The target was bacterial 6-carboxy-5,6,7,8-tetrahydropterin synthase.

Target sequence: MEDNPKKISITCSLNIHAAHKLYRDDWSQQKNRDVFGHCCDLHGHQYRLEVTIKGGIDPETGMLMNGYALENLVKQNILTQLDHKFLNDHPFFKDRLTTVEWISVWVFDEIKKKLPSPCVLQKVKLWETPDLYAEYEN

Starting minibinder sequence: MKIYTESEFFIFALRQLQDYFKNNGLDISGSSPKILEELDEIYKEKKKNGGLFSEDEAYEYIEEIIEAVLQ

All structures and changes in binding described here were computed, and none was measured.

As a result of substituting isoleucine 35 to tryptophan and tyrosine 43 to histidine, much of the starting design's predicted affinity was lost. Both positions lay in the binder's second helix, where Ile35 had packed against target Leu42 and Tyr43 against target His84. The variant could not be placed reliably on the target. The large indole may have crowded Leu42, but the two effects could not be separated.

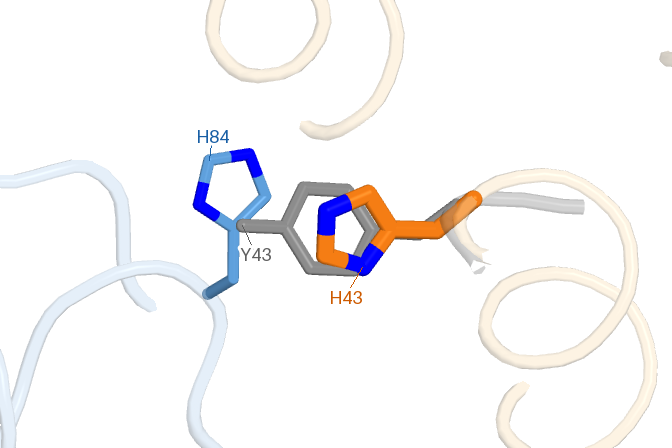
Tyrosine 43 to histidine near target His84, with the variant laid onto the earlier design's pose, the old side chain gray, the new one orange and target residues blue. These views use one predicted model apiece and draw its polar contacts as dashes; a bond that most other predictions lack is treated as absent in the text.

In our computational screen, leucine 14 to phenylalanine with arginine 15 to glutamate was predicted to weaken binding greatly. In the first helix, Leu14 had rested on target Ala19 and Leu42, while Arg15 had no stable contact. No dependable binding mode emerged. A poorly fitting ring at position 14 was a plausible cause, although the charge reversal could also have contributed.

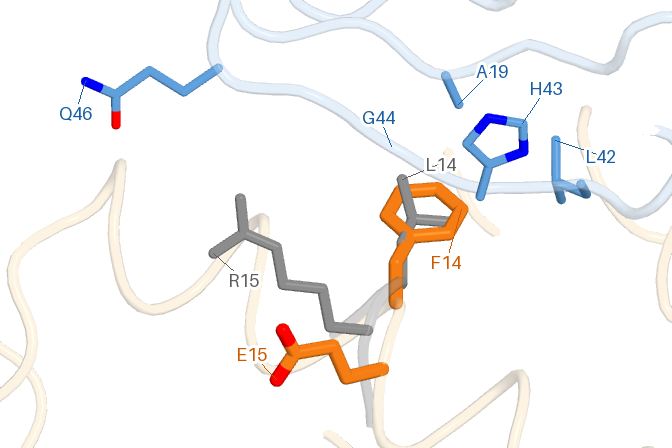
Leucine 14 to phenylalanine and arginine 15 to glutamate, with target Ala19, Leu42, His43, Gly44 and Gln46.

Versus the incumbent, the variant carrying serine 7 to lysine and glutamine 18 to lysine was probably the weaker binder. Lys7, in the first helix, still touched target His17 but exchanged the serine's hydrogen bond to target His84 for a salt bridge with target Asp83. Binder Gln18 had only grazed the target, whereas Lys18 hydrogen-bonded to the backbone of target His38. These exposed polar contacts may not have compensated for the lost bond to His84.

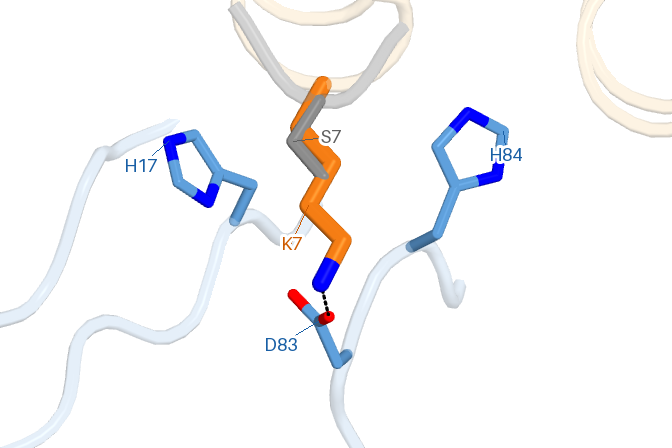
Serine 7 to lysine, with target His17, Asp83 and His84.

For serine 29 to histidine, the prediction was tighter binding. Ser29, at the start of the second helix, had scarcely reached target Gln29 and Asp41. The larger imidazole packed against target Tyr23 and Gln29, presumably turning a marginal contact into a useful one. This variant became the incumbent.

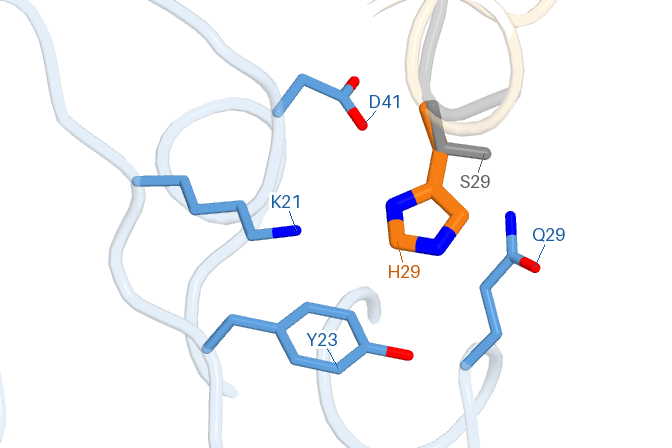
Serine 29 to histidine, with target Lys21, Tyr23, Gln29 and Asp41.

With isoleucine 11 changed to leucine, predicted affinity was essentially neither gained nor lost. This first-helix side chain remained on target Gly44 and His45 while trading target His17 for Gln46. The two equally sized hydrophobic residues appeared to serve about equally well, and the incumbent was retained.

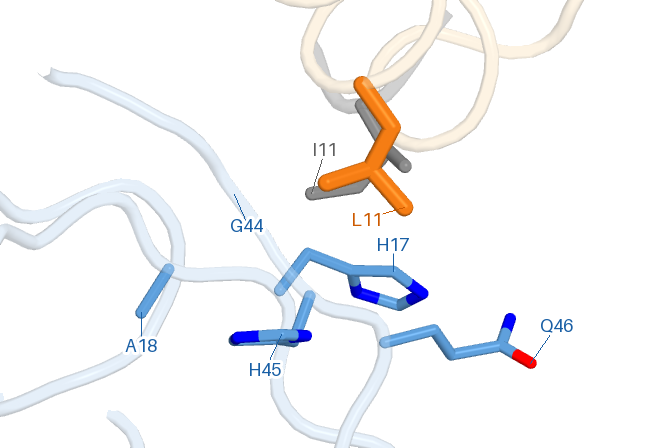
Isoleucine 11 to leucine, with target His17, Ala18, Gly44, His45 and Gln46.

In the screen, phenylalanine 10 to glycine with leucine 36 to phenylalanine was predicted to impair binding severely. Phe10 had covered target His17, Ala18, Ala19 and His84, and Leu36 had lain against target Leu42 and Phe86. The modelled complex became uncertain. Glycine removed a broad contact surface and tends to destabilize helices, while the new ring at position 36 may have been too bulky.

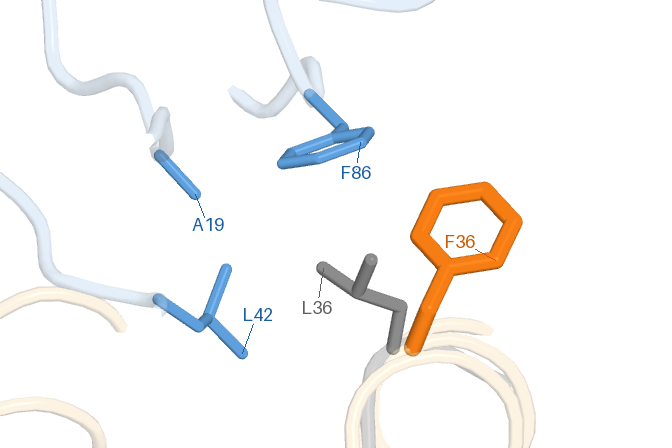
Leucine 36 to phenylalanine, laid onto the earlier design's pose, with target Ala19, Leu42 and Phe86.

Relative to the incumbent, the variant with histidine 29 to isoleucine and leucine 36 to isoleucine was expected to bind more weakly. Ile29 kept target Tyr23 and Gln29 and added target Cys40, while Ile36 stayed on target Leu42 and Phe86. Binder Gln18 also came to rest on target His43. The contacts offered no clear explanation for the decline.

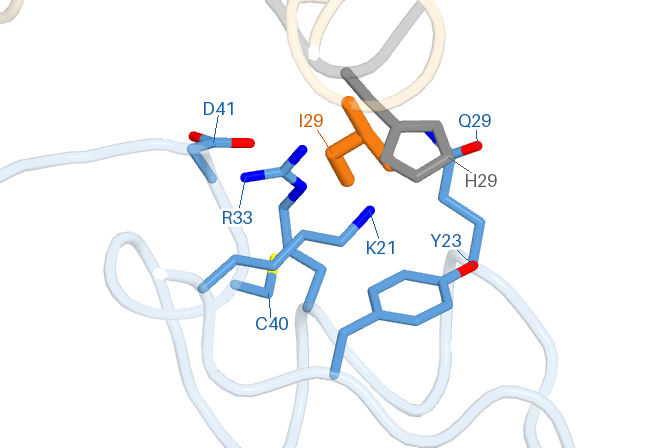
Histidine 29 to isoleucine, with target Lys21, Tyr23, Gln29, Arg33, Cys40 and Asp41.

For leucine 14 to alanine with histidine 29 to proline, the forecast was far poorer binding. No trustworthy pose was found. Alanine was probably too short to fill the space Leu14 had occupied against target Ala19 and Leu42. Proline, besides constraining the backbone, removed the imidazole that had met target Tyr23 and Gln29.

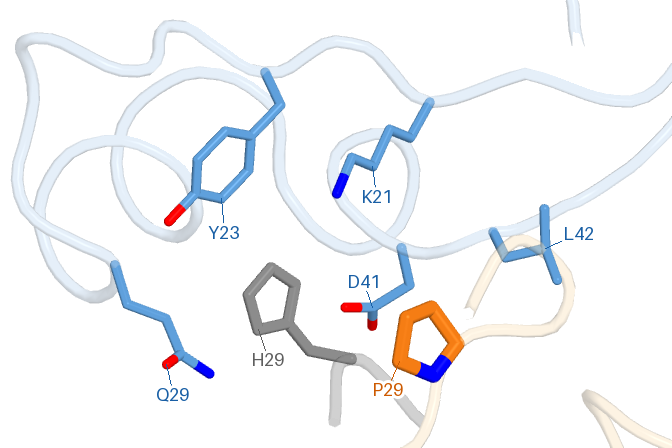
Histidine 29 to proline, laid onto the earlier design's pose, with target Lys21, Tyr23, Gln29, Asp41 and Leu42.

As a result of histidine 29 to serine and serine 32 to aspartate, computed affinity fell steeply. The binder no longer had a well-defined placement. Restoring Ser29 gave up the histidine that packed on target Tyr23, but the starting design had docked with that serine, which pointed to Asp32. Ser32 had sat against target Leu42, and burying a carboxylate beside that nonpolar side chain would likely be costly.

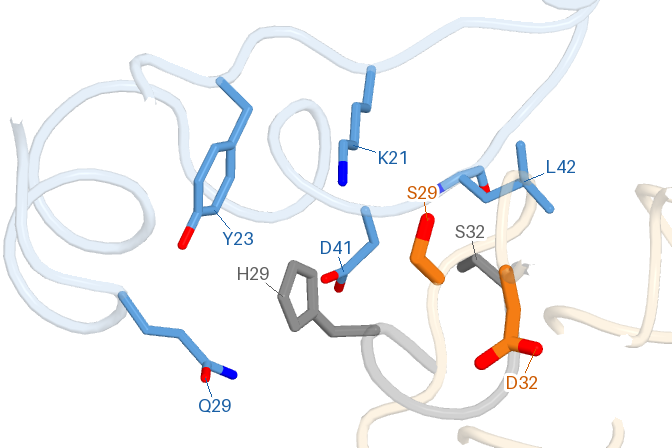
Histidine 29 to serine and serine 32 to aspartate, laid onto the earlier design's pose, with target Lys21, Tyr23, Gln29, Asp41 and Leu42.

Our screen predicted that serine 7 to asparagine with isoleucine 35 to valine would weaken binding. Asn7 retained target His17 and a hydrogen bond to target His84, but lost a second, backbone-mediated bond to it that Ser7 made in the incumbent. The shorter Val35 still reached target Leu42. Binder Ile28 shifted from target Asp41 to Leu42, binder His29 gained a backbone hydrogen bond with target Lys21, and binder Ser32 met target Phe86. Thinner packing at position 35 may have outweighed these additions.

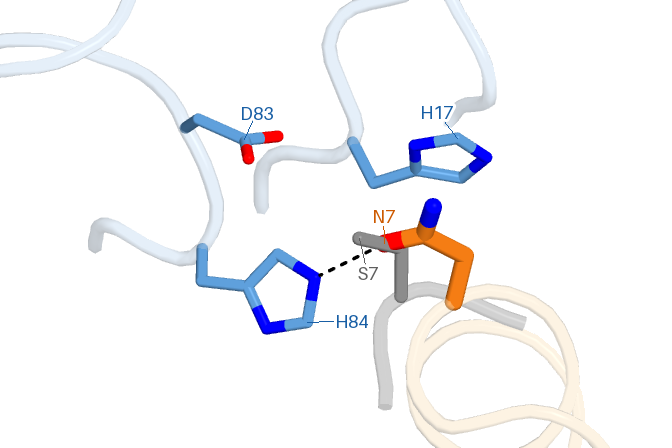
Serine 7 to asparagine, with target His17, Asp83 and His84.

Against the incumbent, the variant combining leucine 14 to tyrosine and histidine 29 to tyrosine was probably a much weaker binder. It could not be docked with confidence, leaving the fate of His29's contacts with target Tyr23 and Gln29 unknown. Like the earlier phenylalanine variant, it suggested that the site beside target Ala19 and Leu42 accommodated a ring poorly, though neither variant tested this alone.

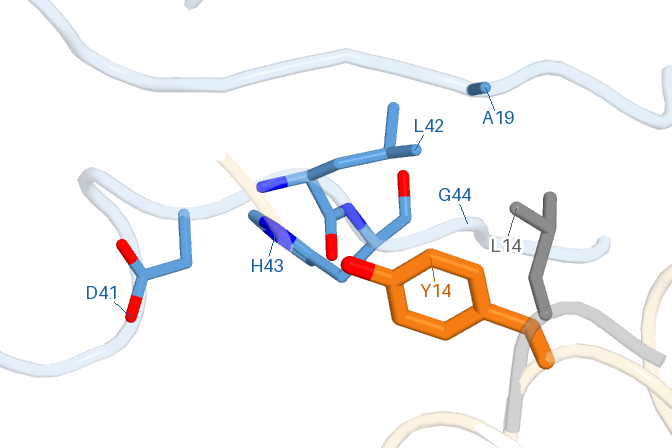
Leucine 14 to tyrosine, laid onto the earlier design's pose, with target Ala19, Asp41, Leu42, His43 and Gly44.

For serine 7 to aspartate with leucine 36 to valine, the prediction was stronger binding. Asp7 kept target His17 and one hydrogen bond to target His84, so the backbone-mediated bond appeared dispensable. Val36, although smaller than leucine, added target Ala19 and Lys85 to Leu42 and Phe86. Binder Ile28 and Ser32 gained target Leu42 and Phe86, respectively, and binder His29 left target Gln29 and hydrogen-bonded to target Lys21. The compact valine may have let the second helix settle closer, but neither substitution was isolated. Both were carried forward.

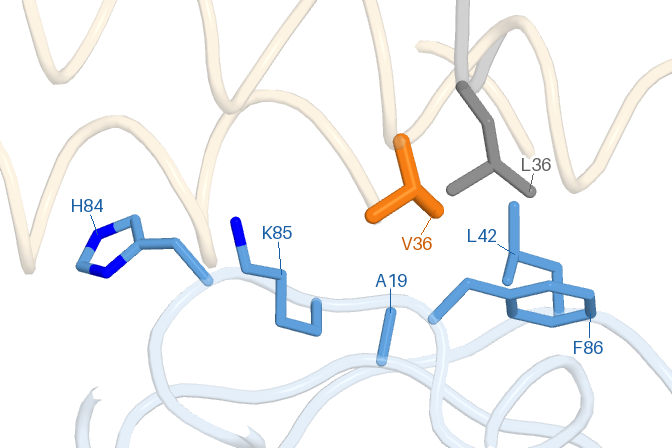
Leucine 36 to valine, with target Ala19, Leu42, His84, Lys85 and Phe86.

Following aspartate 7 to alanine and phenylalanine 10 to alanine, predicted affinity was sharply reduced. No convincing complex was obtained. The substitutions removed both the carboxylate bonded to target His84 and the ring spanning target His17, Ala18, Ala19 and His84. Since alanine favors helices, lost contacts seemed a likelier cause than a disrupted fold.

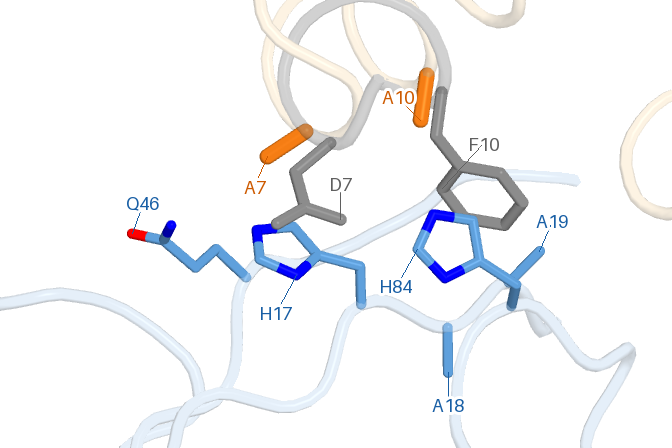
Phenylalanine 10 to alanine and aspartate 7 to alanine, laid onto the earlier design's pose, with target His17, Ala18, Ala19, Gln46 and His84.

In the computational screen, serine 32 to proline with aspartate 40 to tyrosine was predicted to weaken binding drastically. Ser32 had packed on target Leu42 and Phe86, and binder Asp40 had formed a salt bridge with target Lys85. The variant's position on the target was unresolved. Proline may have distorted the second helix, and tyrosine could not supply the charge pairing.

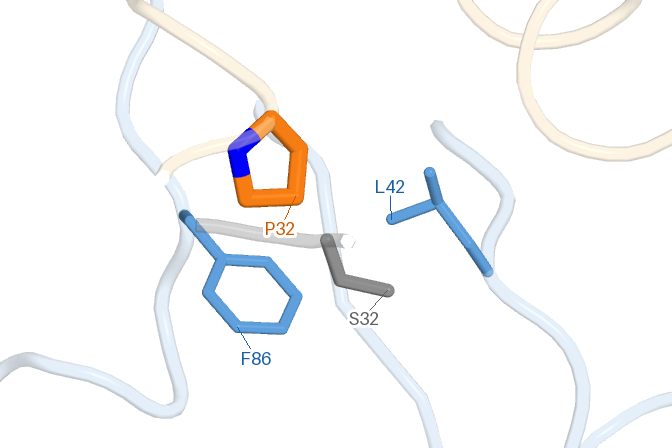
Serine 32 to proline, with target Leu42 and Phe86.

Versus the incumbent, the variant with isoleucine 11 to leucine and aspartate 19 to glutamate was probably the stronger binder. Leu11 preserved the contacts with target His17, Gly44 and His45, while first-helix position 19 engaged the target steadily in neither form. The contacts did not explain the gain, and Leu11 alone had been neutral in an earlier background. Glutamate's greater helix propensity may have helped. This variant became the incumbent.

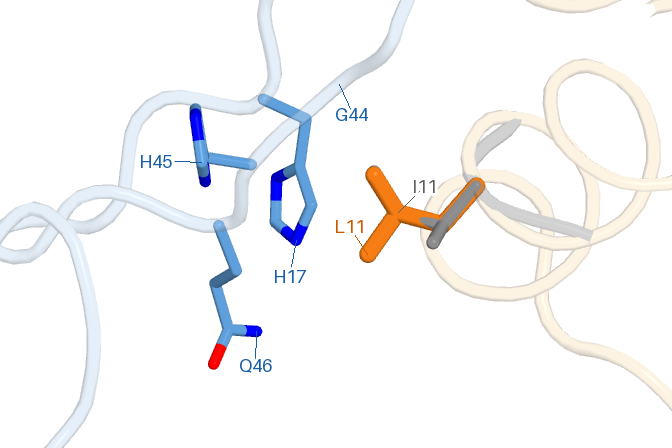
Isoleucine 11 to leucine, with target His17, Gly44, His45 and Gln46.

For threonine 5 to aspartate with tyrosine 43 to isoleucine, the modelled outcome was improved binding. Position 5, in the loop preceding the first helix, had no lasting target contact before or after, and Ile43 packed on target His84 as the tyrosine had. Binder Asp7 gained a hydrogen bond to target His17, despite approaching the similarly charged target Asp83. That bond, or capping of the helix by Asp5, might have contributed. Both substitutions were kept.

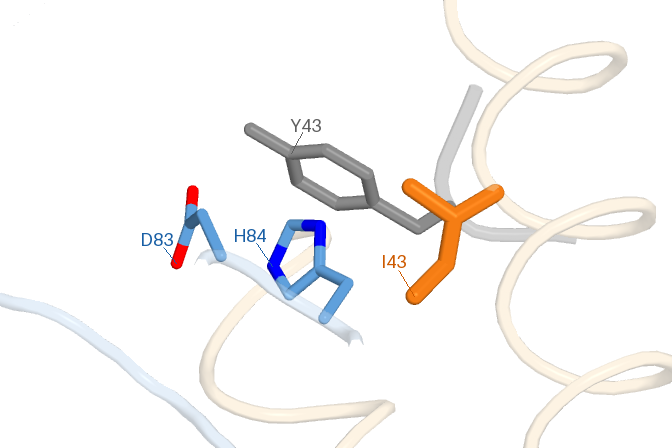
Tyrosine 43 to isoleucine, with target Asp83 and His84.

As a result of glutamate 6 to serine and isoleucine 28 to lysine, predicted affinity dropped substantially. First-helix position 6 merely brushed target His84 in both forms. In the loop between the helices, Ile28 had packed on target Leu42, whereas Lys28 found no stable partner. Binder Asp27 lost its hydrogen bond to target Gln29, binder His29 and Ser32 left target Tyr23 and Leu42, respectively, and binder Glu37 neared the like charge of target Asp89. Replacing a hydrophobic anchor with a charged residue probably loosened this region.

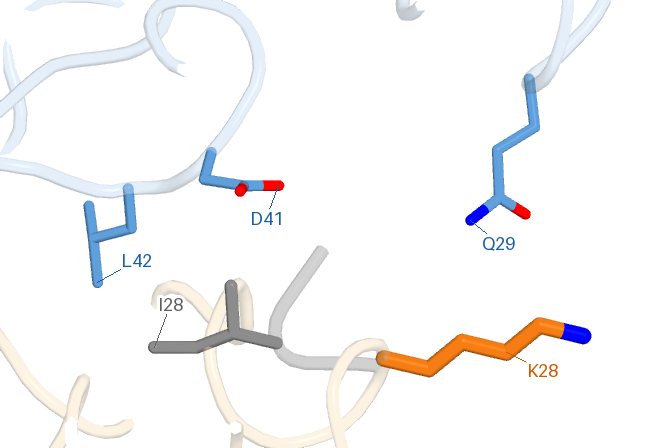
Isoleucine 28 to lysine, with target Gln29, Asp41 and Leu42.

The best design overall was the last incumbent, which carried Asp5, Asp7, Leu11, Glu19, His29, Val36 and Ile43. It was predicted to bind far better than the starting design, through a confidently modelled interface.

Final sequence: MKIYDEDEFFLFALRQLQEYFKNNGLDIHGSSPKIVEELDEIIKEKKKNGGLFSEDEAYEYIEEIIEAVLQ

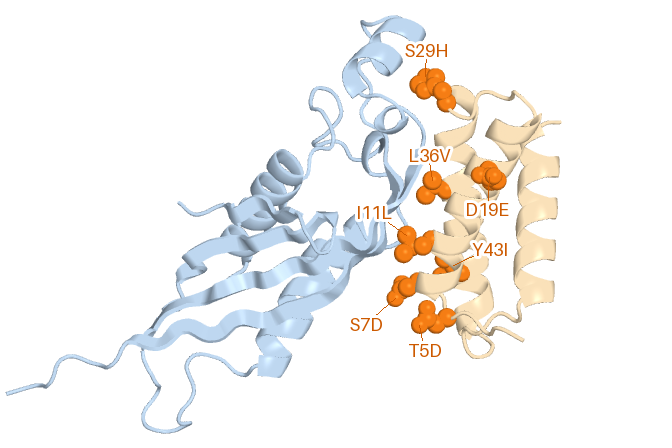
The whole final complex, with the target pale blue, the binder pale orange and side chains differing from the start as orange spheres.

Taken together, the predictions favored a closely fitted, largely hydrophobic interface. Binder Leu14, Ile28, Ser32, Ile35 and Val36 surrounded target Leu42, with Ser32, Pro33 and Val36 also meeting target Phe86. Aliphatic side chains suited positions 14, 28, 35 and 36, and a small, uncharged one suited position 32. The favored designs kept an aromatic ring at position 10, across target His17, Ala18, Ala19 and His84. Leucine or isoleucine served at position 11, against target Gly44 and His45, and isoleucine sufficed at position 43, against target His84.

Around this core, the predictions favored a short hydrogen-bonding residue at position 7, best represented by aspartate between target His17 and His84, and histidine at position 29, facing target Lys21 and Tyr23. Binder Gln18, Asp27 and Asp40 supplied polar links to the backbone of target Leu42, to target Gln29 and to target Lys85, respectively. They disfavored variants that truncated position 10 or 14, placed rings at 14, 35 or 36, introduced charge at 28 or 32, or put proline at 29 or 32. Because these substitutions were tested in pairs, most of the individual preferences remained inferences.